Q: The target is a peptidase S24/S26A/S26B/S26C domain-containing protein from a Rhodospirillales bacterium: MFTVVRTTTNLSLDEHFIKHPAATFFVKAEGEGMEAHGIFKGDTLIIDRSLNPEKNSIVIVVIDGELTVRSFSDIDSEEAAVWGVVRGSVRDLL

The starting binder is an antibody Fv: VH: EVQLVESGPSLVKPSQTLSLTCSVTGDSKRYRSINWIRKFPGNKLEFMGYIDEIGDTFYKPSLKSRISITRDTSKNQYFLQLNSVTAEDTATYYCARAGPDKRANGFSFGYWGQGTSVTVSS VL: DIQMTQTTSSLSASLGDGITISCRASQDIDKRLNWYQQKPDGTVKLLIYYASSLYSGVPSRFSGSGSGTDYSLTISNLEQEDIATYFCQQYYDIPVTFGGGTKLEIK

Backbone model:
Amino acid sequence: MFTVVRTTTNLSLDEHFIKHPAATFFVKAEGEGMEAHGIFKGDTLIIDRSLNPEKNSIVIVVIDGELTVRSFSDIDSEEAAVWGVVRGSVRDLL
Amino acid sequence: EVQLVESGPSLVKPSQTLSLTCSVTGDSKRYRSINWIRKFPGNKLEFMGYIDEIGDTFYKPSLKSRISITRDTSKNQYFLQLNSVTAEDTATYYCARAGPDKRANGFSFGYWGQGTSVTVSS
Amino acid sequence: DIQMTQTTSSLSASLGDGITISCRASQDIDKRLNWYQQKPDGTVKLLIYYASSLYSGVPSRFSGSGSGTDYSLTISNLEQEDIATYFCQQYYDIPVTFGGGTKLEIK
Repeated sequence: MFTVVRTTTNLSLDEHFIKHPAATFFVKAEGEGMEAHGIFKGDTLIIDRSLNPEKNSIVIVVIDGELTVRSFSDIDSEEAAVWGVVRGSVRDLL
Repeated sequence: EVQLVESGPSLVKPSQTLSLTCSVTGDSKRYRSINWIRKFPGNKLEFMGYIDEIGDTFYKPSLKSRISITRDTSKNQYFLQLNSVTAEDTATYYCARAGPDKRANGFSFGYWGQGTSVTVSS
Repeated sequence: DIQMTQTTSSLSASLGDGITISCRASQDIDKRLNWYQQKPDGTVKLLIYYASSLYSGVPSRFSGSGSGTDYSLTISNLEQEDIATYFCQQYYDIPVTFGGGTKLEIK
């Protein structure tokens, strides 16, 4: 059973997620296989290209000319360059 | 070894279009994020824009009306066009990209060309 | 745009000395700062990323420090090959922007 805690501050999703507007991009997750990292088909991913990837980062790489979601720890150094770091996600549950 | 080489005319007349090529050798990948940077007389560097791995572009707002960055992935070449040039566009022009160290950010440029000097004058 | 300032345009030092080059940002850039070396022949190398992380293949006599708006590049045990112009560059926001450069000369 999950309980919840109400926030005491106004939340602007833009202000929360968009720290670097010119470096921020939005993509739709279309594939599967990243559920263990909390990313599901249909999610809107918020990408920040000004961030440095870290061990546990979720990143966007380009494979066969397409933007692909990967765990940074799983990237083959010969094949993929990090296009951007996933800062967060938004899922529409309705 | 990955190498970037800029090429193009060294002299362009005012009001004309400056066209430069960045040729990439020693890289098996044909789709990199390539950035164009210029160095003015007096050593001031200016980031101009990029074309990313999927072909989308960003242009510095002050240049946006005059600049175009494109690519030919089959030749591993990237192109800069700057329209309506003036003497203020006189600079050394570089292409640059991230790598090889993945721990660095995509705007931490590990590869630079040697630069090509362009003068805009009558 | 974030303005990057290197107030010292040139430095002169002797072989074996240490020097420090300063860079200031017009706002907090949270260590999103690179240091580059441009040699007289025009060759550009990335030295430091993320304010203090040494880039692959760069000698350990180069180091970076700072946070917020104030950053420094330190070069110890100066060698002849260190004759160059040094630039800071922020990547906190796009367009990325560069400092005006600091030219190092060795006596």

How does it sit on the target?

A: Residues marked VH or VL are the antibody's, the rest are the target's, and numbering runs sequentially along each chain. In CDR-H3, VH Asn105 hydrogen-bonds to the backbone of the Arg49–Leu51 loop, while VH Lys102 lies against Phe72, Ile75 and Ser77. VL Tyr50 and VL Tyr91 meet Asn52, and in CDR-H2, VH Ile54 covers Val62 and Leu67. These structures, like every gain, loss or tie that follows, are computed rather than measured.

Q: What does VL Tyr91→Phe do?

A: It is predicted to weaken binding. This CDR-L3 tyrosine rests against Ser50 and Asn52 and hydrogen-bonds to the latter. Phenylalanine keeps the ring but lacks the hydroxyl, so that bond may matter, although the candidate cannot be placed reliably.

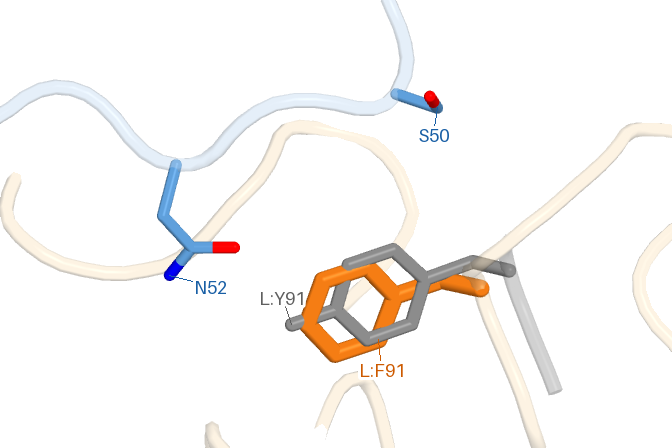
VL Tyr91→Phe beside Ser50 and Asn52, with the old side chain gray, the new one orange and target residues blue. In every panel, a dashed line is a polar contact in that particular model; the discussion ignores those that don't recur across predictions.

Q: And VH Asn105→Thr, in CDR-H3?

A: The mutation is predicted to be neutral. The hydrogen bonds to the backbone of Arg49, Ser50 and Leu51 give way to packing against Leu51 and Asn52, and VH Tyr31 settles against Asp64 and Gly65. The new packing may offset the lost bonds. A tie leaves the starting design as the incumbent.

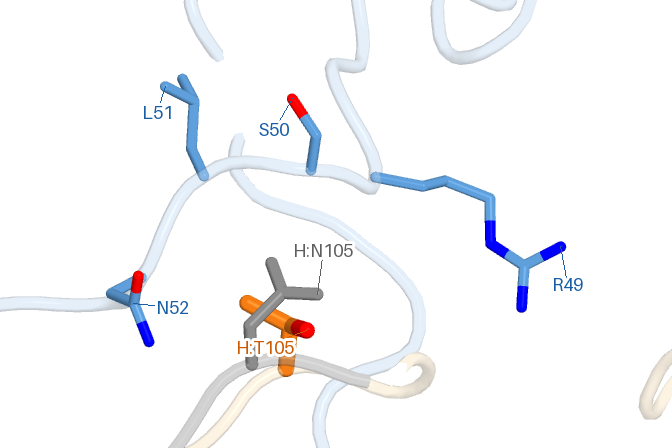
VH Asn105→Thr along the target loop from Arg49 to Asn52.

Q: What about VH Tyr50→Arg + VH Arg103→Ser + VL Tyr50→Trp?

A: Computed binding goes down. Beforehand, VH Tyr50 grazes Phe25 and Arg49, the backbone of VH Arg103 hydrogen-bonds to Asn52, and VL Tyr50 leans on Asn52. An arginine near Arg49 could be repelled, but without a dependable structure no single mutation can be blamed.

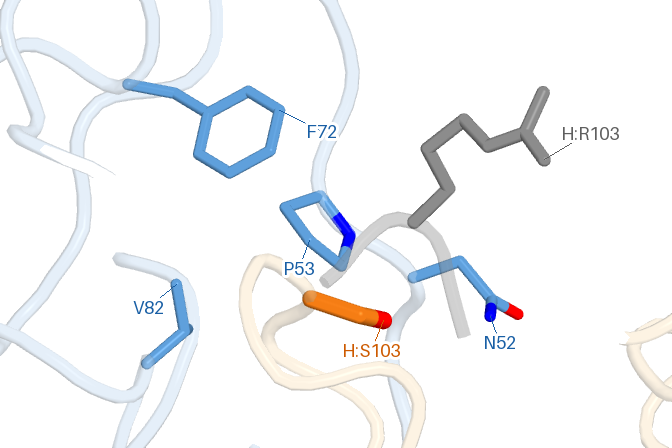
VH Arg103→Ser, overlaid on the earlier design's pose, near Asn52, Pro53 and Phe72.

Q: How does VH Tyr31→Asp fare?

A: Predicted affinity is about unchanged. The CDR-H1 tyrosine touches Val62 and hydrogen-bonds to the Asp64 backbone, whereas aspartate makes no lasting contact. Those interactions seem dispensable, and the mutation is not kept.

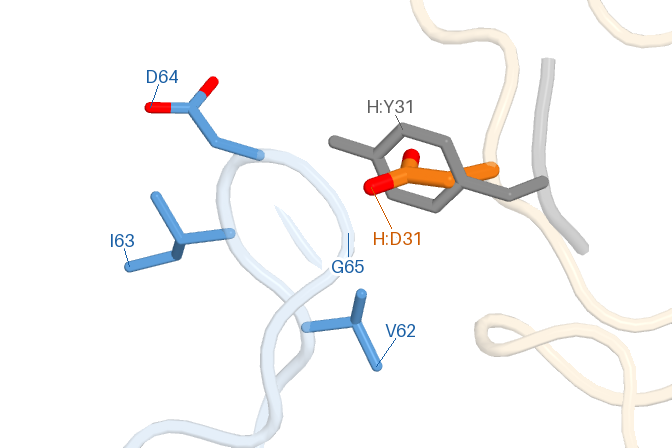
VH Tyr31→Asp beside the stretch from Val62 to Gly65.

Q: And VH Lys102→Gly?

A: This is predicted to be deleterious. Lysine lies along Phe72, Ile75 and Ser77 and hydrogen-bonds to the Ile75 backbone. The candidate's placement is uncertain, but glycine removes the long side chain that does the packing and may also loosen CDR-H3.

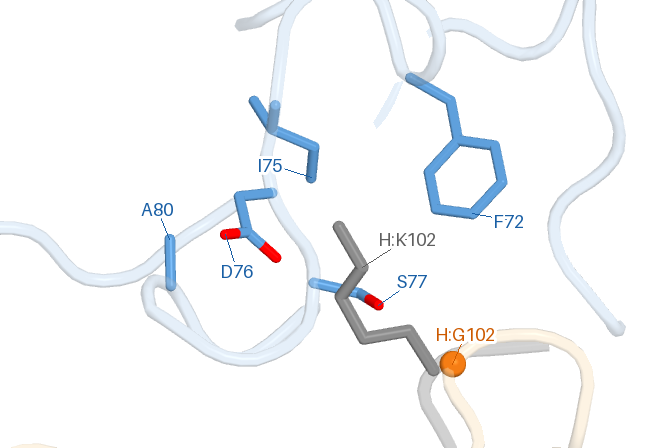
VH Lys102→Gly near Phe72, Ile75 and Ser77.

Q: What comes of VH Lys29→Asn + VH Ala104→Leu + VL Asp93→Tyr?

A: Predicted affinity decreases. VH Lys29 meets Glu79 through packing, a salt bridge and a bond to its backbone. VH Ala104 only brushes Asn52 and Pro53, as VL Asp93 does His20, Pro21 and Ala22. Losing the charge pair or adding bulk could each cost something, and no trustworthy pose separates these possibilities.

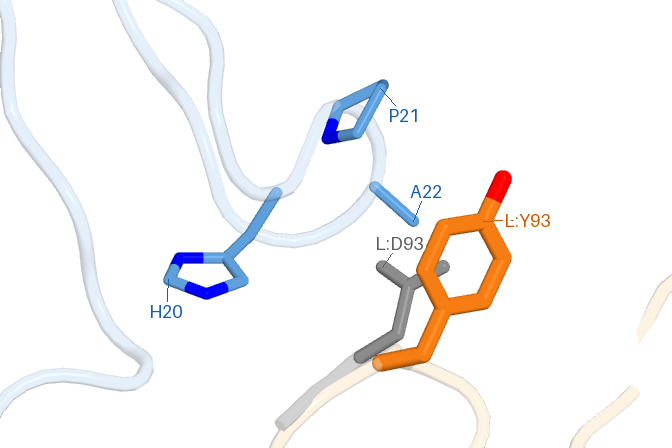
VL Asp93→Tyr beside His20, Pro21 and Ala22.

Q: And VL Tyr49→Phe + VL Tyr91→Ser + VL Ile94→Val?

A: Together they are predicted to diminish binding. In the incumbent, framework residue VL Tyr49 skims Asn52, VL Tyr91 engages Ser50 and Asn52, and VL Ile94 covers Ala22 and Ala23. The new contacts are unclear. Every side chain shrinks, and the earlier phenylalanine result makes the loss of VL Tyr91 a plausible contributor.

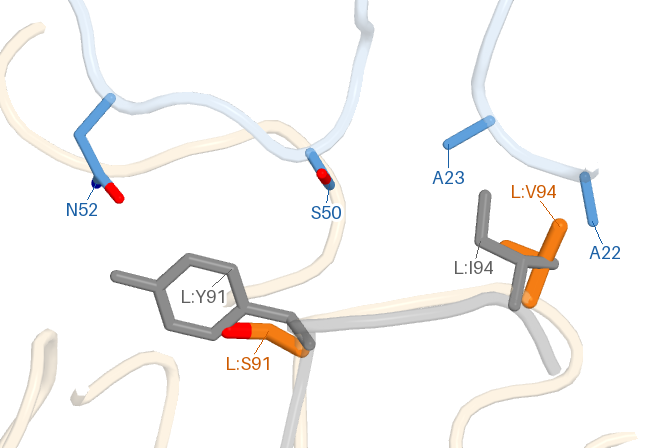
VL Ile94→Val and VL Tyr91→Ser with Ala22, Ala23, Ser50 and Asn52.

Q: What does VH Arg103→Tyr do?

A: It is predicted to strengthen binding, and this candidate becomes the incumbent. The residue's backbone still hydrogen-bonds to Asn52, and the new ring packs against Phe72, although VH Lys102 loses its contact with Ser77. An aromatic side chain probably suits that hydrophobic helix residue better than a flexible, charged one.

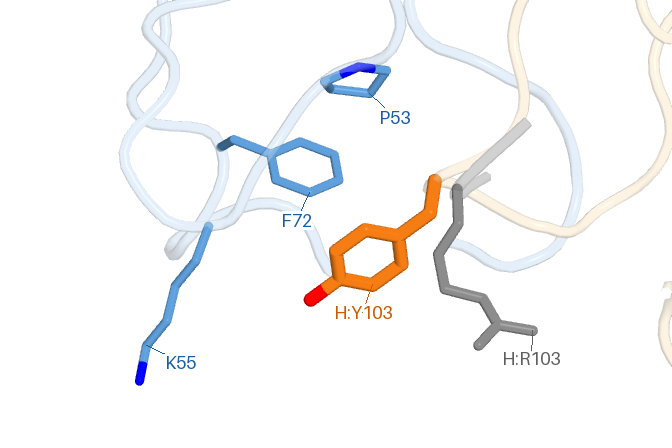
VH Arg103→Tyr near Pro53, Lys55 and Phe72.

Q: How about VH Asp27→Ala + VH Lys102→Phe + VL Tyr92→Leu?

A: Computed binding goes down sharply. Removing VH Asp27 should ease repulsion from nearby Glu79, but the candidate also replaces VH Lys102, which holds Phe72 and Ile75, and VL Tyr92, which rests on His20. No reliable pose emerges. The drop fits the earlier sensitivity of VH Lys102 without isolating it.

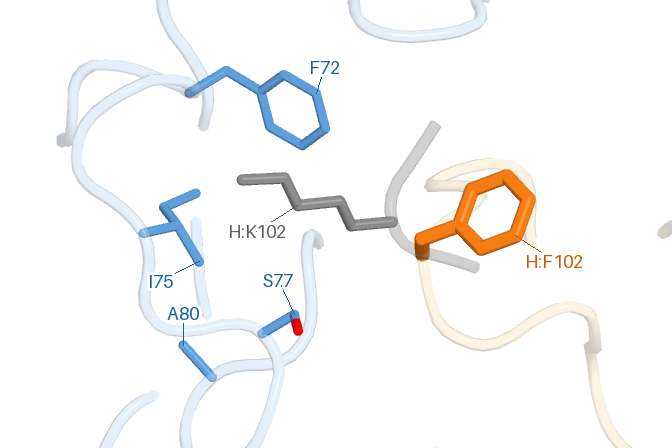
VH Lys102→Phe among Phe72, Ile75, Ser77 and Ala80.

Q: And VH Tyr31→Phe?

A: The predicted effect is neutral, so the incumbent stays. Tyrosine here lies against Val62, Asp64 and Gly65, while phenylalanine finds no stable contact. Since aspartate also ties, this position appears to contribute little.

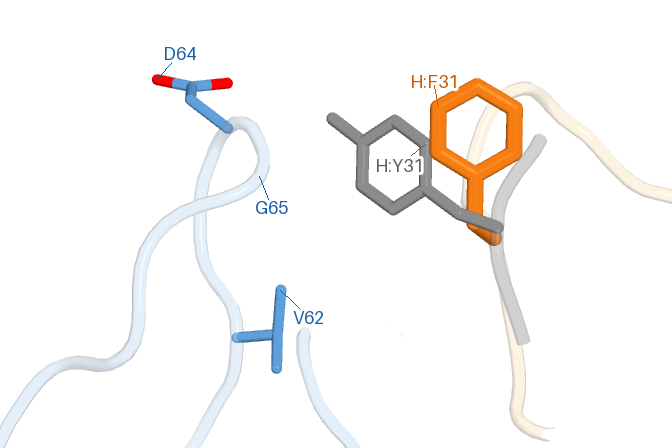
VH Tyr31→Phe beside Val62, Asp64 and Gly65.

Q: What happens with VH Glu53→Gln + VH Pro100→Lys + VH Gly106→Met?

A: Predicted affinity increases, and all three are carried forward. VH Gln53 keeps the contact with Val62 while shedding a charge. VH Pro100 sits against Glu79, whereas the lysine only skirts Ser77, Glu78 and Glu79. VH Met106 reaches Arg49, where glycine has no steady contact. Added packing, a neutral neighbor for Val62 or a positive charge near the acidic loop could each help, but their shares are unknown.

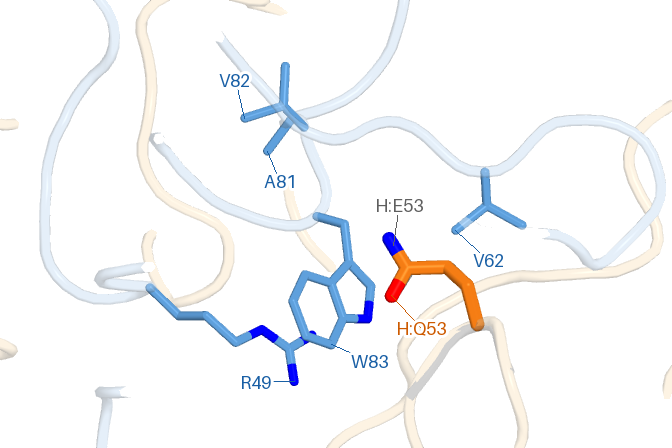
VH Glu53→Gln near Arg49, Val62 and Trp83.

Q: What about VL Tyr91→Asp?

A: It is predicted to be deleterious. Aspartate gives up the packing and hydrogen bond at Asn52 and hardly reaches Ser50. VL Tyr50 also leaves Asn52, and VH Asn105 loses its bonds to Arg49 and Leu51. New contacts, VH Asn105 with Asn52 and the VL Tyr92 backbone with His20, apparently fail to compensate. The tyrosine may help organize its neighbors around this loop.

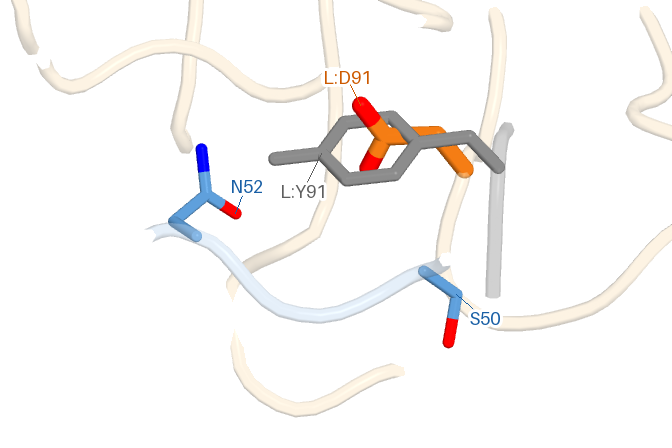
VL Tyr91→Asp beside Ser50 and Asn52.

Q: And VH Asn105→Asp?

A: Predicted affinity decreases steeply. Aspartate still touches Ser50, but the bonds to the backbone of Arg49, Ser50 and Leu51 vanish. VL Tyr91 also slips off Ser50, while VH Tyr50 gains contact with Arg49 and VL Tyr92 bonds to His20. Asparagine's amide can donate hydrogen bonds to backbone carbonyls, whereas a carboxylate of similar shape cannot and probably repels them.

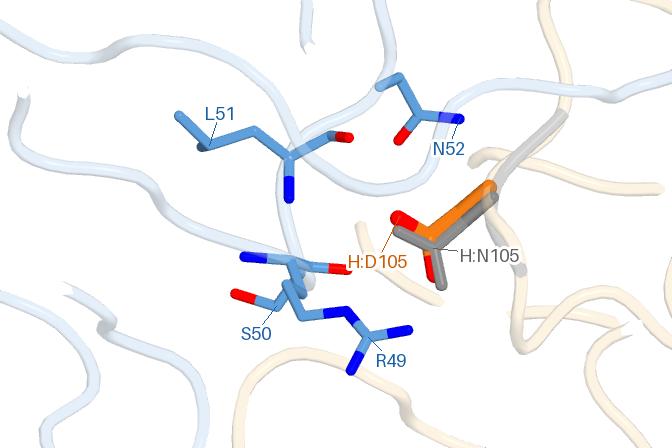
VH Asn105→Asp with Arg49, Ser50, Leu51 and Asn52.

Q: How does VL Arg32→Gln fare, in CDR-L1?

A: The mutation is predicted to boost binding and joins the incumbent. Both side chains hydrogen-bond to the Ser50 backbone, so the contacts do not explain the gain. A neutral donor may simply cost less to withdraw from water.

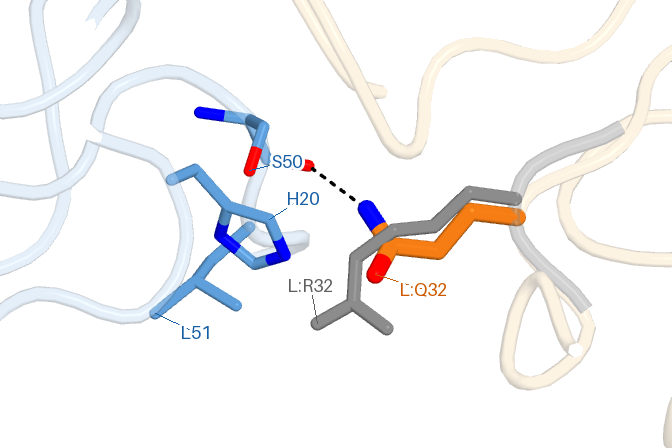
VL Arg32→Gln near His20, Ser50 and Leu51.

Q: What does VH Asn105→Ser do?

A: Computed binding goes down. Serine loses the bonds to the loop backbone and makes only glancing contact with Arg49, Ser50 and Asn52. It seems too short to bond as asparagine does, and it lacks the methyl group that may let threonine compensate through packing.

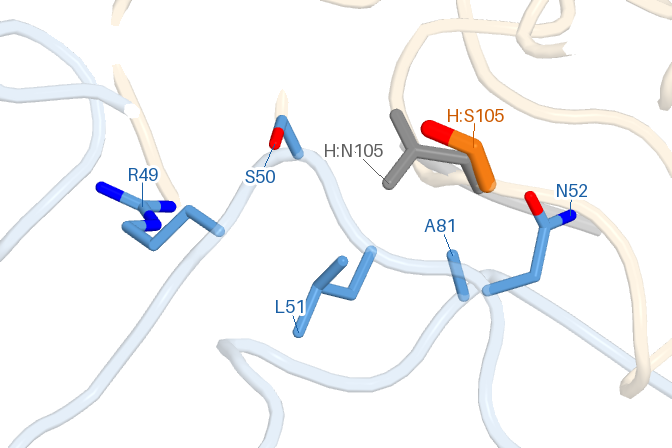
VH Asn105→Ser beside the loop from Arg49 to Asn52.

Q: And VH Phe58→Tyr?

A: Computed binding stays about level, and the mutation is not adopted. This CDR-H2 phenylalanine scarcely reaches Ala22, and tyrosine has no persistent contact, so the added hydroxyl seems to find no partner.

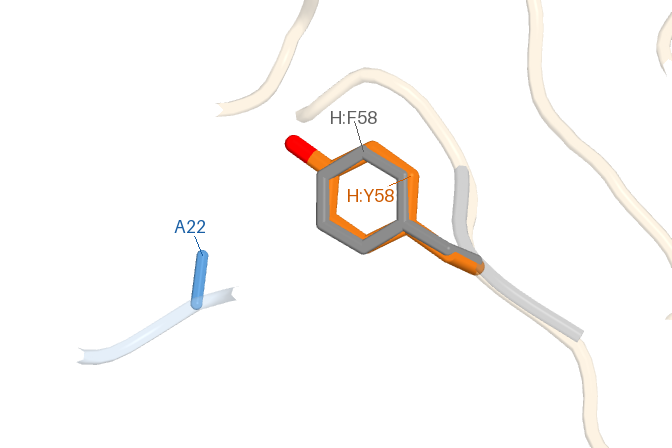
VH Phe58→Tyr near Ala22.

Q: What about VH Ile54→Asn?

A: It is predicted to weaken binding greatly. Isoleucine spans Val62 and Leu67 on the target's strands, while asparagine retains only Leu67. A polar amide on this hydrophobic patch probably gives up water without gaining hydrogen bonds in return.

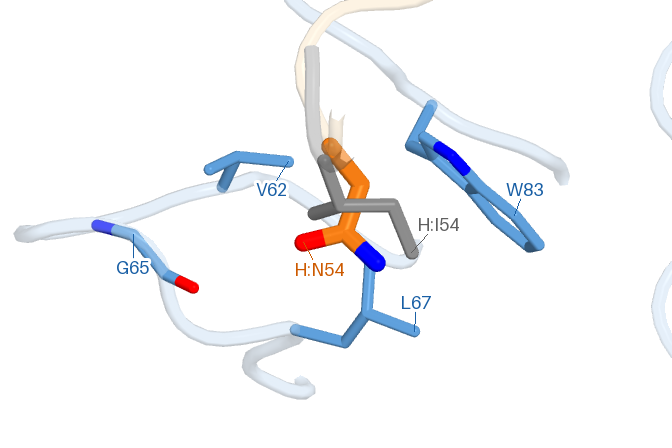
VH Ile54→Asn among Val62, Leu67 and Trp83.

Q: And VH Ile54→Ala?

A: Predicted affinity decreases. Alanine trades the packing against Val62 and Leu67 for faint contact with them and Trp83. Elsewhere, VH Tyr50 meets Arg49, VH Lys100 forms a backbone hydrogen bond with Glu79, and VH Lys102 touches Glu78, without making up the loss. Leaving the patch underfilled appears less costly than placing a polar group on it.

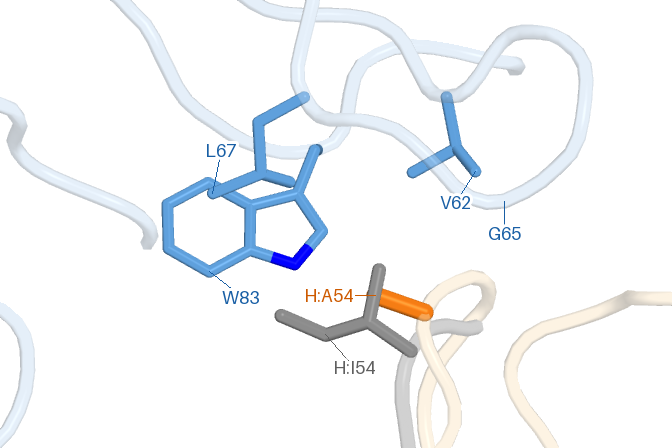
VH Ile54→Ala among Val62, Leu67 and Trp83.

Q: Which design comes out best overall?

A: It carries VH Glu53→Gln + VH Pro100→Lys + VH Arg103→Tyr + VH Gly106→Met + VL Arg32→Gln. Its predicted binding is far stronger than the starting design's, and its interface is modelled with moderate confidence. Its sequence is: VH: EVQLVESGPSLVKPSQTLSLTCSVTGDSKRYRSINWIRKFPGNKLEFMGYIDQIGDTFYKPSLKSRISITRDTSKNQYFLQLNSVTAEDTATYYCARAGKDKYANMFSFGYWGQGTSVTVSS VL: DIQMTQTTSSLSASLGDGITISCRASQDIDKQLNWYQQKPDGTVKLLIYYASSLYSGVPSRFSGSGSGTDYSLTISNLEQEDIATYFCQQYYDIPVTFGGGTKLEIK

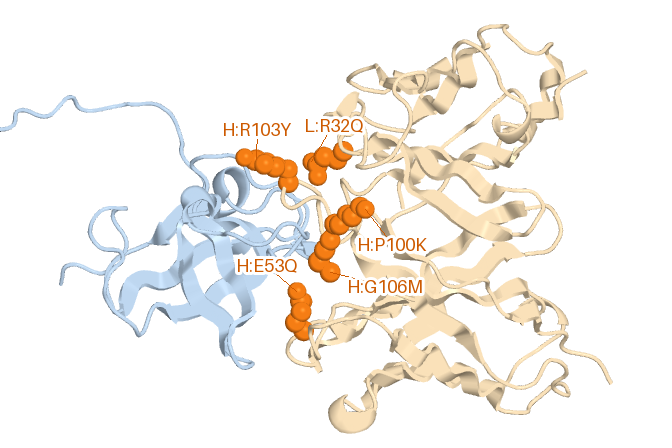
The whole final complex, with the target pale blue, the binder pale orange and side chains that differ from the start as orange spheres.

Q: What does this target want from a binder?

A: Around the Arg49–Asn52 loop, the predictions favor neutral hydrogen-bonding side chains: VH Asn105, VL Gln32 and VL Tyr91, with both its ring and hydroxyl. They favor a sizeable hydrophobic residue, VH Ile54, over Val62 and Leu67. At Phe72 they favor the aromatic VH Tyr103 alongside the long VH Lys102, which also bonds to the Ile75 backbone.

VH Gln53, VH Lys100 and VH Met106 are supported only as a set. VH Asp52 pairs with Arg49 and bonds to Trp83 in the final model, but no mutation tests it. VH positions 31 and 58 tolerate the substitutions tried.

The predictions argue most strongly against aspartate at VH 105 and a polar amide at VH 54. They also disfavor trimming VH Ile54 to alanine, VH Lys102 to glycine or VH Asn105 to serine, and replacing VL Tyr91 even with phenylalanine.